# Designing a minibinder against a Rickettsia peptide deformylase-like protein

The target is a peptide deformylase-like protein from Rickettsia conorii, possibly a single domain of it. Its binding site combines loops, strands and helices, with hydrophobic patches among charged residues.

Target sequence: MNQDKPYYQIVYAPNDIFKKQAEYIDIVDDNIRTIVDKMLQNLHIERAVGLGANMVGILKRIAVVDLHENNKSSPIVFINPNITYFSEEKQTFIEGSLSFPGIEASITRSKAIKVKYLDYNGNKQELAAEGFLATVIQHEIEYLNGKTFLDSLSKLKRDTLLKKMLKHIKLHPPHIHGSGCRH

Starting 66-residue minibinder: SHNYDSYEESRDRFREKLKEVFSKEGDESYLLLTNDELAMIGMLYFADEISLEEALAKVRAIIAKK

In silico complex, binder last:
């Protein structure tokens, strides 16, 4: 890489990184905050509600979430997130991923969760989430654990969706963001 | 994860669909649904994962619990 950009390139499936568990962060220092800053920029550029560090090629336990409720940015930074409570009540949303372009699936998850994490400054936090926010958080933490939203699906459904993704990539090839792509 | 326009679009489109269906009976009970409930059912409906009949059954079940 010949330039230090304020964001990362998205890693697209298939890629072995999505099968690996992200590493625990011992100390939230300026290096970690730089990673978070760039991930937040990716979230904005991609217009996404959530992003895990493995989706940008980094095996660290970092996720960022911003639902843009009422068109207002309100990001949450999750370092070493751990869900400590899952409700028995479930909910189903349509989910997609930046790393799996052109496909979506119906995914069932807990309606309410509690998550403990470190924030941007390394301070301990706890969040009770339900509804769409809970789904987004569960989705991103699952990626950090080496699993994707497709892993809960039947083999037939997963294979069908992966074929659809490959067709989408042929019609709409992903491109590299940033000044390196401009001349 | 999902892009944030998809959640709001599905919620708003589904609210308009419920208004269309429920107003034929003079029924405003769909207004009891939360944003998450509208988005959840709307996303499933517009993705063709559930039929309109299934979507309305989910809506009525939610209203009945309120």
């Amino acid at each position: 890489m010949n330039q230090d950009k304020p964001y990362y390139q998205i890693v697209y499936a298939p890629n072995d990184i999505f099968k690996k568990q992200a590493e625990y962060i011992d100390i939230v220092d300026d290096n970690i905050r730089t990673i978070v800053d760039k991930m937040l920029q990716n979230l904005h550029i991609e217009r996404a509600v959530g992003l895990g560090a493995n989706m940008v090629g980094i095996l660290k336990r970092i996720a960022v979430v911003d639902l843009h409720e009422n068109n207002k940015s309100s990001p949450i930074v999750f370092i070493n997130p751990n869900i400590t409570y899952f409700s028995e009540e479930k909910q189903t949303f349509i989910e997609g991923s930046l790393s799996f372009p052109g496909i979506e699936a119906s995914i069932t998850r807990s309606k309410a969760i509690k998550v403990k994490y470190l924030d941007y400054n390394g301070n301990k936090q706890e969040l009770a989430a339900e509804g769409f926010l809970a789904t987004v958080i569960q989705h991103e933490i699952e990626y950090l654990n080496g699993k994707t939203f497709l892993d809960s699906l039947s083999k037939l459904k997963r294979d069908t969706l992966l074929k659809k993704m490959l067709k989408h990539i042929k019609l709409h090839p992903p491109h590299i963001h940033g000044s390196g792509c401009r001349h | 994860s999902h892009n944030y326009d998809s959640y709001e679009e599905s919620r708003d489109r589904f609210r308009e669909k419920l208004k269309e269906v429920f107003s034929k009976e003079g029924d405003e009970s769909y207004l009891l649904l939360t944003n998450d409930e509208l988005a959840m059912i709307g996303m499933l409906y517009f993705a063709d994962e559930i039929s309109l009949e299934e979507a309305l059954a989910k809506v009525r079940a939610i209203i009945a619990k309120k």

At the outset, the binder's first few residues lie along target R47, V49 and G50, while its third helix meets target Q91 to I94, G131 and F132.

All structures and effects on binding here are computed predictions, not measurements. Each trial mutates the parent, the best design so far, and is judged against it.

## 1. N3→D

Does N3→D leave binding intact?

No, it is predicted to impair binding, so the parent stays. Binder N3, in the N-terminal loop, only grazes target R47, A48 and V49, yet the aspartate variant cannot be placed reliably. The new negative charge may be unwelcome near target E46.

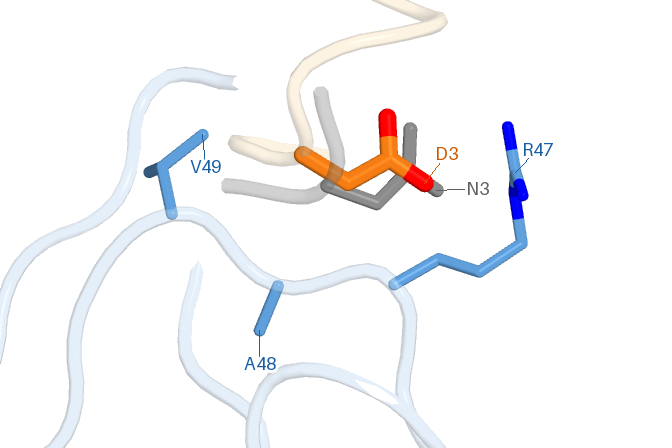
N3→D beside target R47, A48 and V49, with the old side chain gray, the new one orange and target residues blue. Throughout, dashed lines are the polar contacts of just the one model drawn; the text goes by what most predictions agree on, which may be fewer bonds.

## 2. S1→E + Y4→E + D36→S

Is S1→E + Y4→E + D36→S worth making?

Probably not; binding is predicted to fall sharply. In the parent, S1 hydrogen-bonds to target G50, G96 and H139, Y4 lies against target R47, V49 and H68, and D36 bonds to the target's F132 backbone. The variant has no dependable pose. Losing the ring or the side-chain bonds could each matter, but their effects cannot be separated.

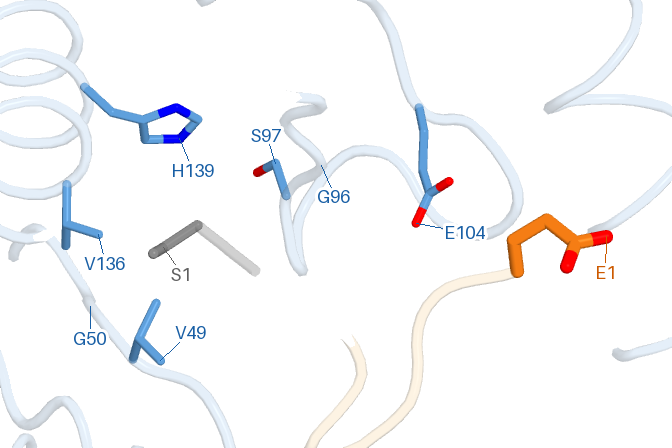
S1→E, overlaid on the parent's pose, near target V49, G50, G96 and H139.

## 3. H2→W

Would you keep the H2→W variant or drop it?

Keep it; predicted binding improves greatly, and it becomes the parent. Binder H2 offers only a backbone hydrogen bond to target V49. Tryptophan nestles among target V49, E95, G96, F132, T135, V136 and H139 and bonds to the I94 backbone. Its larger ring probably fills a partly hydrophobic pocket, outweighing the loss of binder S1's backbone bond to target G96.

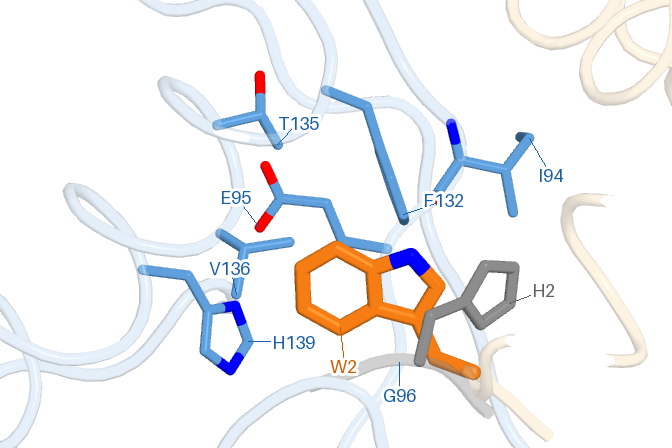
H2→W among target I94, E95, G96, F132, V136 and H139.

## 4. N3→R + Y45→K + K58→M

Does binding survive N3→R + Y45→K + K58→M?

Yes, and it is predicted to improve, so all three mutations carry forward. Where N3 merely brushes the target, R3 forms a salt bridge and a backbone-directed hydrogen bond with target E46 and rests against R47. Binder W2 also gains bonds to target V49 and E140 and trades contact with T135 for S97. Binder positions 45 and 58 make no lasting contact before or after, so arginine is the likeliest contributor, though it is not tested alone.

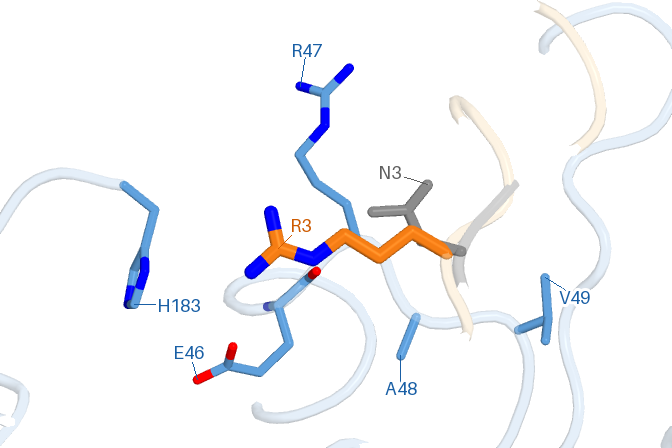
N3→R beside target E46, R47, A48 and V49.

## 5. W2→Y

Is W2→Y a worthwhile mutation?

Not for binding; little change is expected, and W2 stays. Tyrosine keeps the backbone bond to target V49 and lies against G96, S97 and L98, giving up contacts that include F132, V136, H139 and E140. Binder S1 gains a hydrogen bond to target E104. Another large aromatic residue can apparently do as well through different contacts.

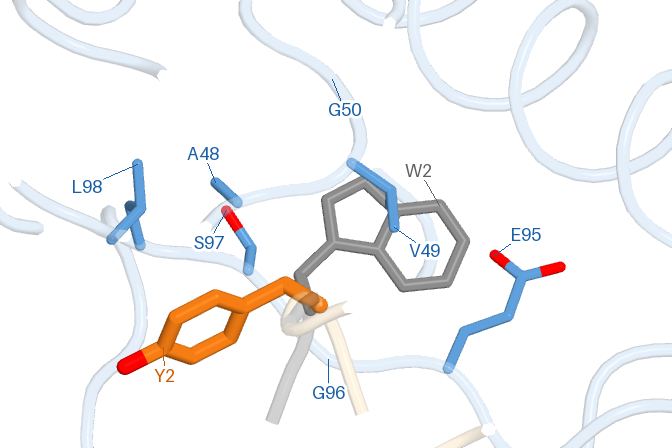
W2→Y with target V49, G96, S97 and L98.

## 6. E8→D

Should the E8→D variant be kept or dropped?

Drop it; modelled binding suffers. Both acids, on the binder's first helix, only skim target H68 and N71. Among shifts elsewhere, binder W2 loses its bond to target E140 and binder M43 leaves target F132. The local contacts do not explain the decline.

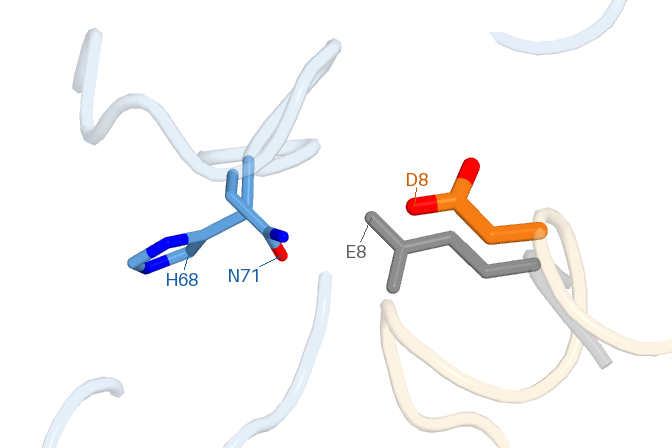
E8→D near target H68 and N71.

## 7. L44→P

Does L44→P leave binding intact?

No, the predicted damage is severe. Binder L44, in the third helix, sits against target T92 and I94, and the proline variant finds no convincing placement. Proline lacks both leucine's reach and a backbone NH, so it probably removes packing and distorts the helix.

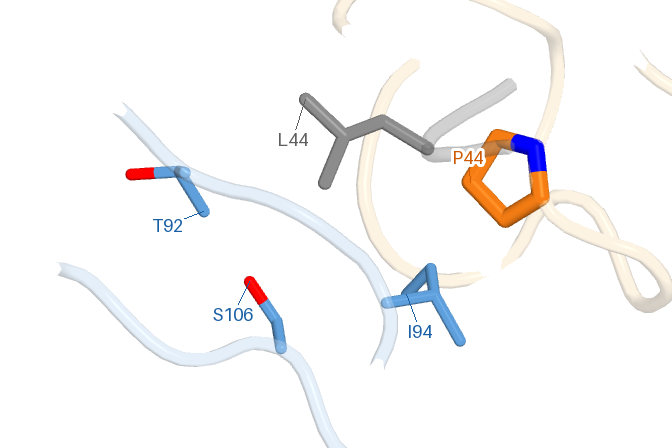
L44→P, overlaid on the parent's pose, with target T92, I94 and S106.

## 8. E49→K

Would E49→K be worth adopting?

Probably not; a large drop in binding is predicted. Binder E49, in the loop after the third helix, contacts target S106, whereas lysine lies against target I94. In the starting design E49 forms a salt bridge with target K157, so reversing the charge may introduce repulsion there.

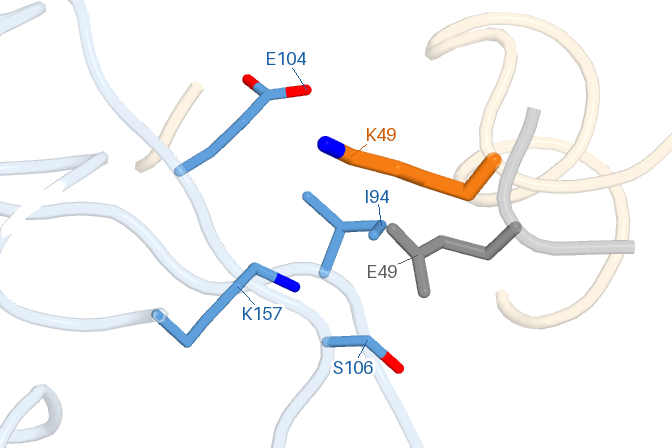
E49→K with target I94, E104, S106 and K157.

## 9. Y4→F

Would you keep Y4→F or let it go?

Let it go; computed binding weakens. At the start of the binder's first helix, either ring contacts target R47 and H68, and the backbone bond to R47 persists. Binder M43 loses touch with target F132. The missing hydroxyl may matter, since Y4's side chain hydrogen-bonds to target R47 in the starting design, but this parent does not show that bond.

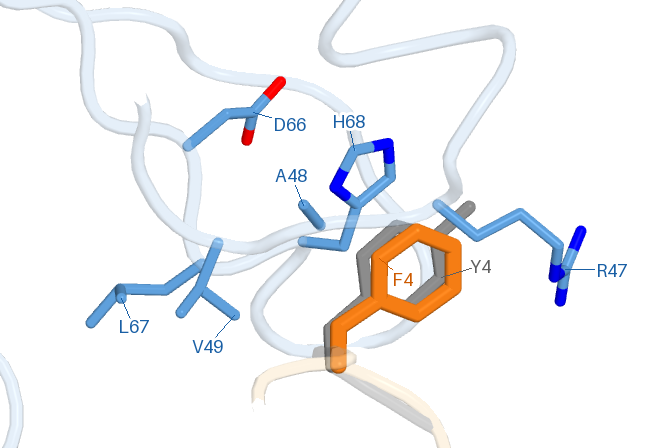
Y4→F beside target R47, V49, D66 and H68.

## 10. R3→K + Y4→F + L44→M

Does binding hold up under R3→K + Y4→F + L44→M?

No, it is predicted to weaken greatly. Binder K3 retains the bond to the target's E46 backbone but loses the salt bridge and the R47 contact. F4 keeps tyrosine's contacts, while M44 holds target I94 but not T92. Contacts with target F132 and S106 also thin out. Individually conservative changes may add up here, and Y4→F is already unfavorable alone.

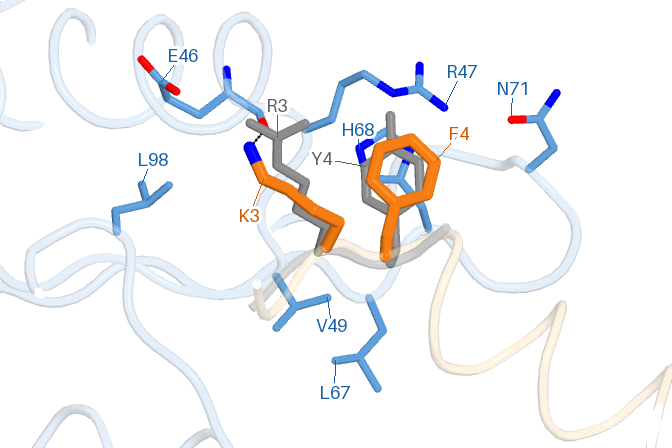
Y4→F and R3→K with target E46, R47, V49 and H68.

## 11. S1→Y + W2→H + M43→I

Is there anything to gain from S1→Y + W2→H + M43→I?

Probably not; binding is expected to fall steeply, and the variant's position is uncertain. In the parent, S1 hardly engages the target, W2 fills the pocket, and M43 meets target I94 and F132. Restoring histidine reverses the favorable mutation of trial 3, making it the main suspect, though the other two may contribute.

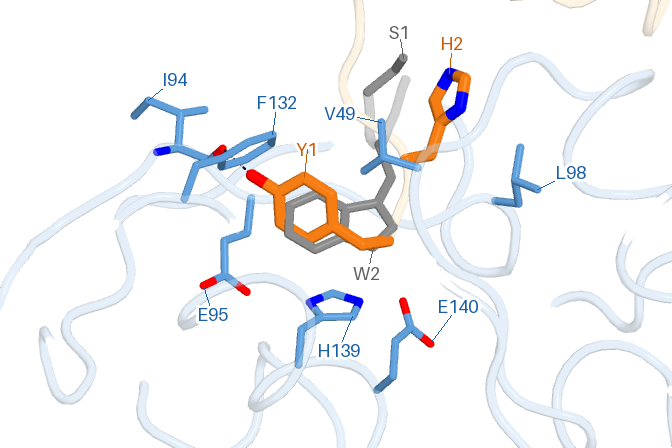
W2→H and S1→Y among target V49, I94, F132, H139 and E140.

## 12. W2→M + R3→N + D27→S

Would you keep or drop W2→M + R3→N + D27→S?

Drop it; predicted binding declines. Methionine still reaches target V49, E95, G96, V136 and H139, but misses S97, F132 and the E140 bond. Binder N3 gives up the pairing with target E46, and binder position 27 has no stable contact either way. A less completely filled pocket and the lost salt bridge are both plausible causes.

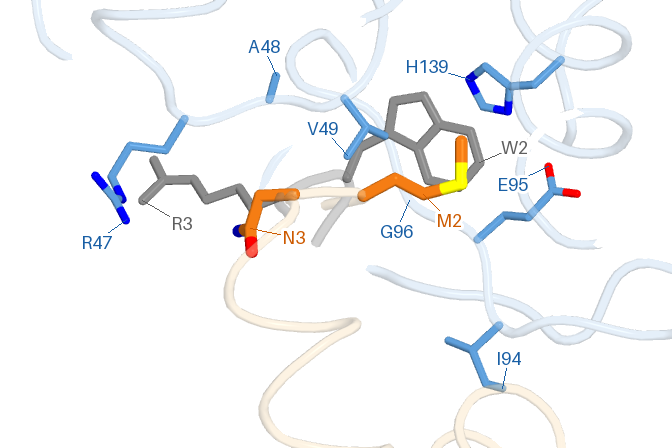
W2→M and R3→N with target R47, V49, E95, G96 and H139.

## 13. M40→K

Does M40→K preserve binding?

No, a major loss is predicted. Binder M40 extends from the third helix onto target T92 and F93, and the lysine variant yields no trustworthy pose. Lysine is similarly long and flexible, but its charged tip is probably costly to bury against this patch.

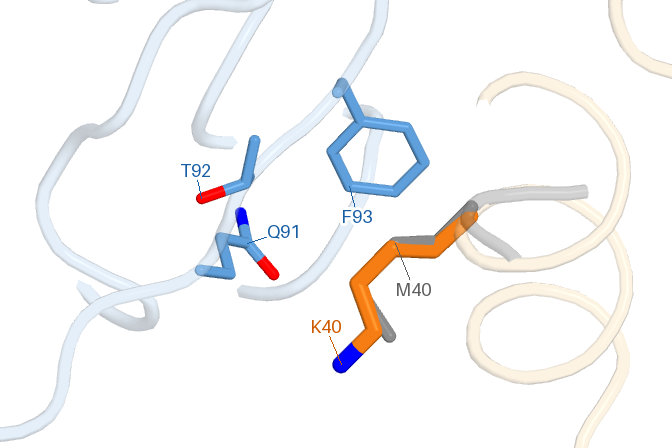
M40→K beside target Q91, T92 and F93.

## 14. W2→D + N35→S + M43→I

Is W2→D + N35→S + M43→I worth pursuing?

Probably not; predicted binding drops heavily, with no reliable arrangement of the complex. Binder N35 has no persistent contact to lose, whereas M43 touches target I94 and F132. Aspartate at binder position 2 would leave the pocket largely empty and bring negative charge near target E95 and E140. That is a likely cause, though not an isolated one.

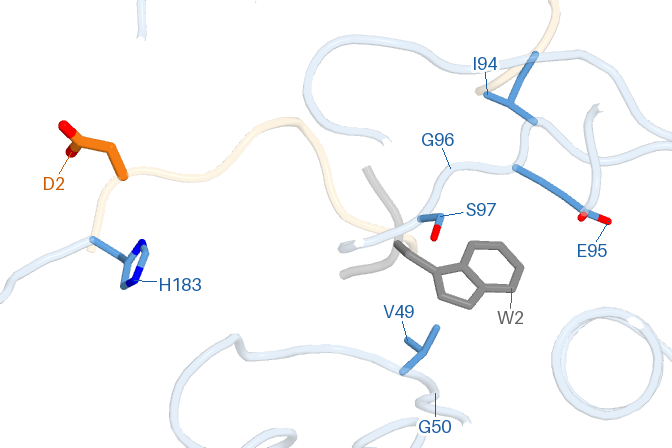
W2→D, overlaid on the parent's pose, near target V49, I94, E95 and G96.

## 15. Y4→F + D36→R + E49→D

Should Y4→F + D36→R + E49→D stay or go?

It should go; modelled binding suffers badly, and the pose is unresolved. In the parent, D36 fits against target G131 and F132 and bonds to the F132 backbone, a role bulky, positive arginine may not fill. Shortening binder E49 could disturb its contact with target S106, and Y4→F carries its own penalty. The blame cannot be apportioned.

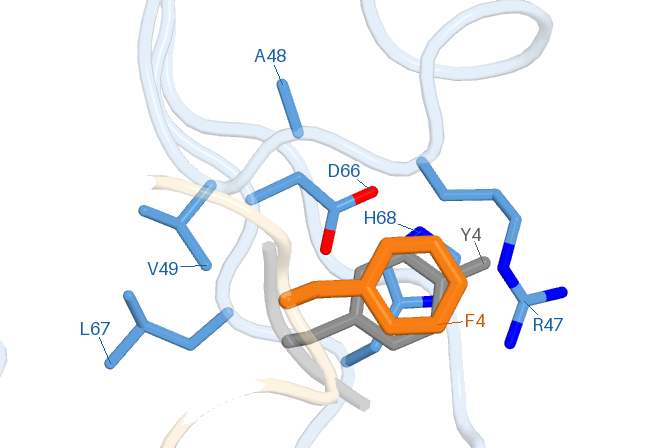
Y4→F with target R47, A48, V49 and H68.

## 16. S23→T

Does S23→T leave binding intact?

Yes, it is predicted to be essentially untouched, and the parent stays. Neither residue, at the far end of the binder's first helix, makes sustained contact with the target, so the extra methyl group probably has little to affect.

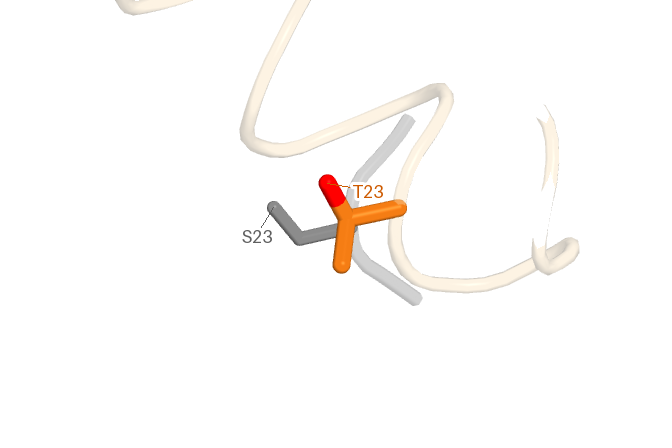
S23→T, with no target residue close enough to be drawn.

## 17. E8→N

Is E8→N worth making?

Probably, yes. A gain in binding is predicted, and the mutation is kept. Binder E8 lightly touches target H68 and N71, while N8 grazes only N71, so no new contact explains the gain. Given the decline with aspartate, a neutral side chain may suit this spot better. Binder M43 loses target F132 here too, so that loss alone is a poor explanation for earlier setbacks.

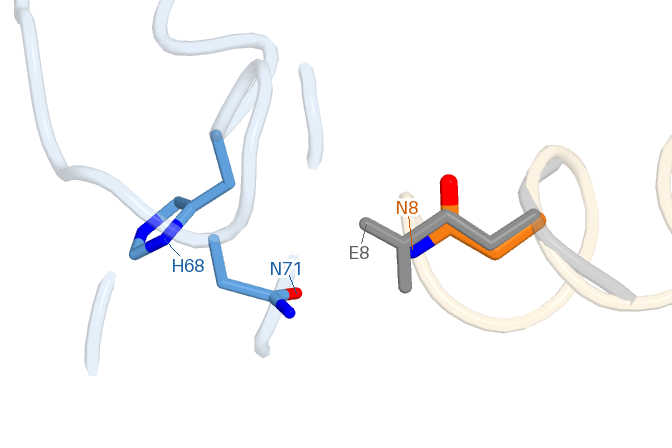
E8→N near target H68 and N71.

## What this target wants from a binder

The best design carries H2→W + N3→R + E8→N + Y45→K + K58→M. It is predicted to bind far better than the start, with a confidently modelled interface.

Final sequence: SWRYDSYNESRDRFREKLKEVFSKEGDESYLLLTNDELAMIGMLKFADEISLEEALAMVRAIIAKK

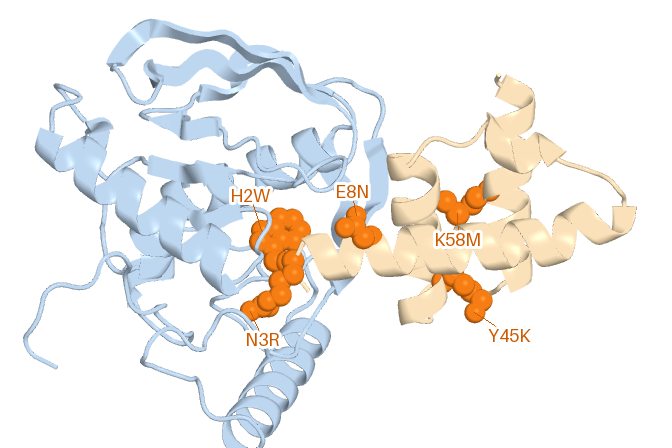
The final complex, with the target pale blue, the binder pale orange and side chains that differ from the start as orange spheres.

The predictions favor a large aromatic residue at binder position 2: tryptophan among target V49, G96, F132, V136 and H139, or tyrosine, which does about as well. Beside it, they favor binder R3 paired with target E46, although that evidence comes from combined mutations, and tyrosine over phenylalanine at position 4. Binder D5 pairs with target R47 and binder Y7 meets target F132, but neither is varied.

Along the third helix, the favored design lays hydrophobic M40, M43, L44 and A47 across target T92 to I94. It also retains binder D36 at the target's F132 backbone and binder E49 beside target S106. At the edge of the interface, asparagine is preferred to either acid at binder position 8.

The predictions argue against histidine, and probably aspartate, at binder position 2, aspartate at 3, lysine at 40 or 49, and proline at 44.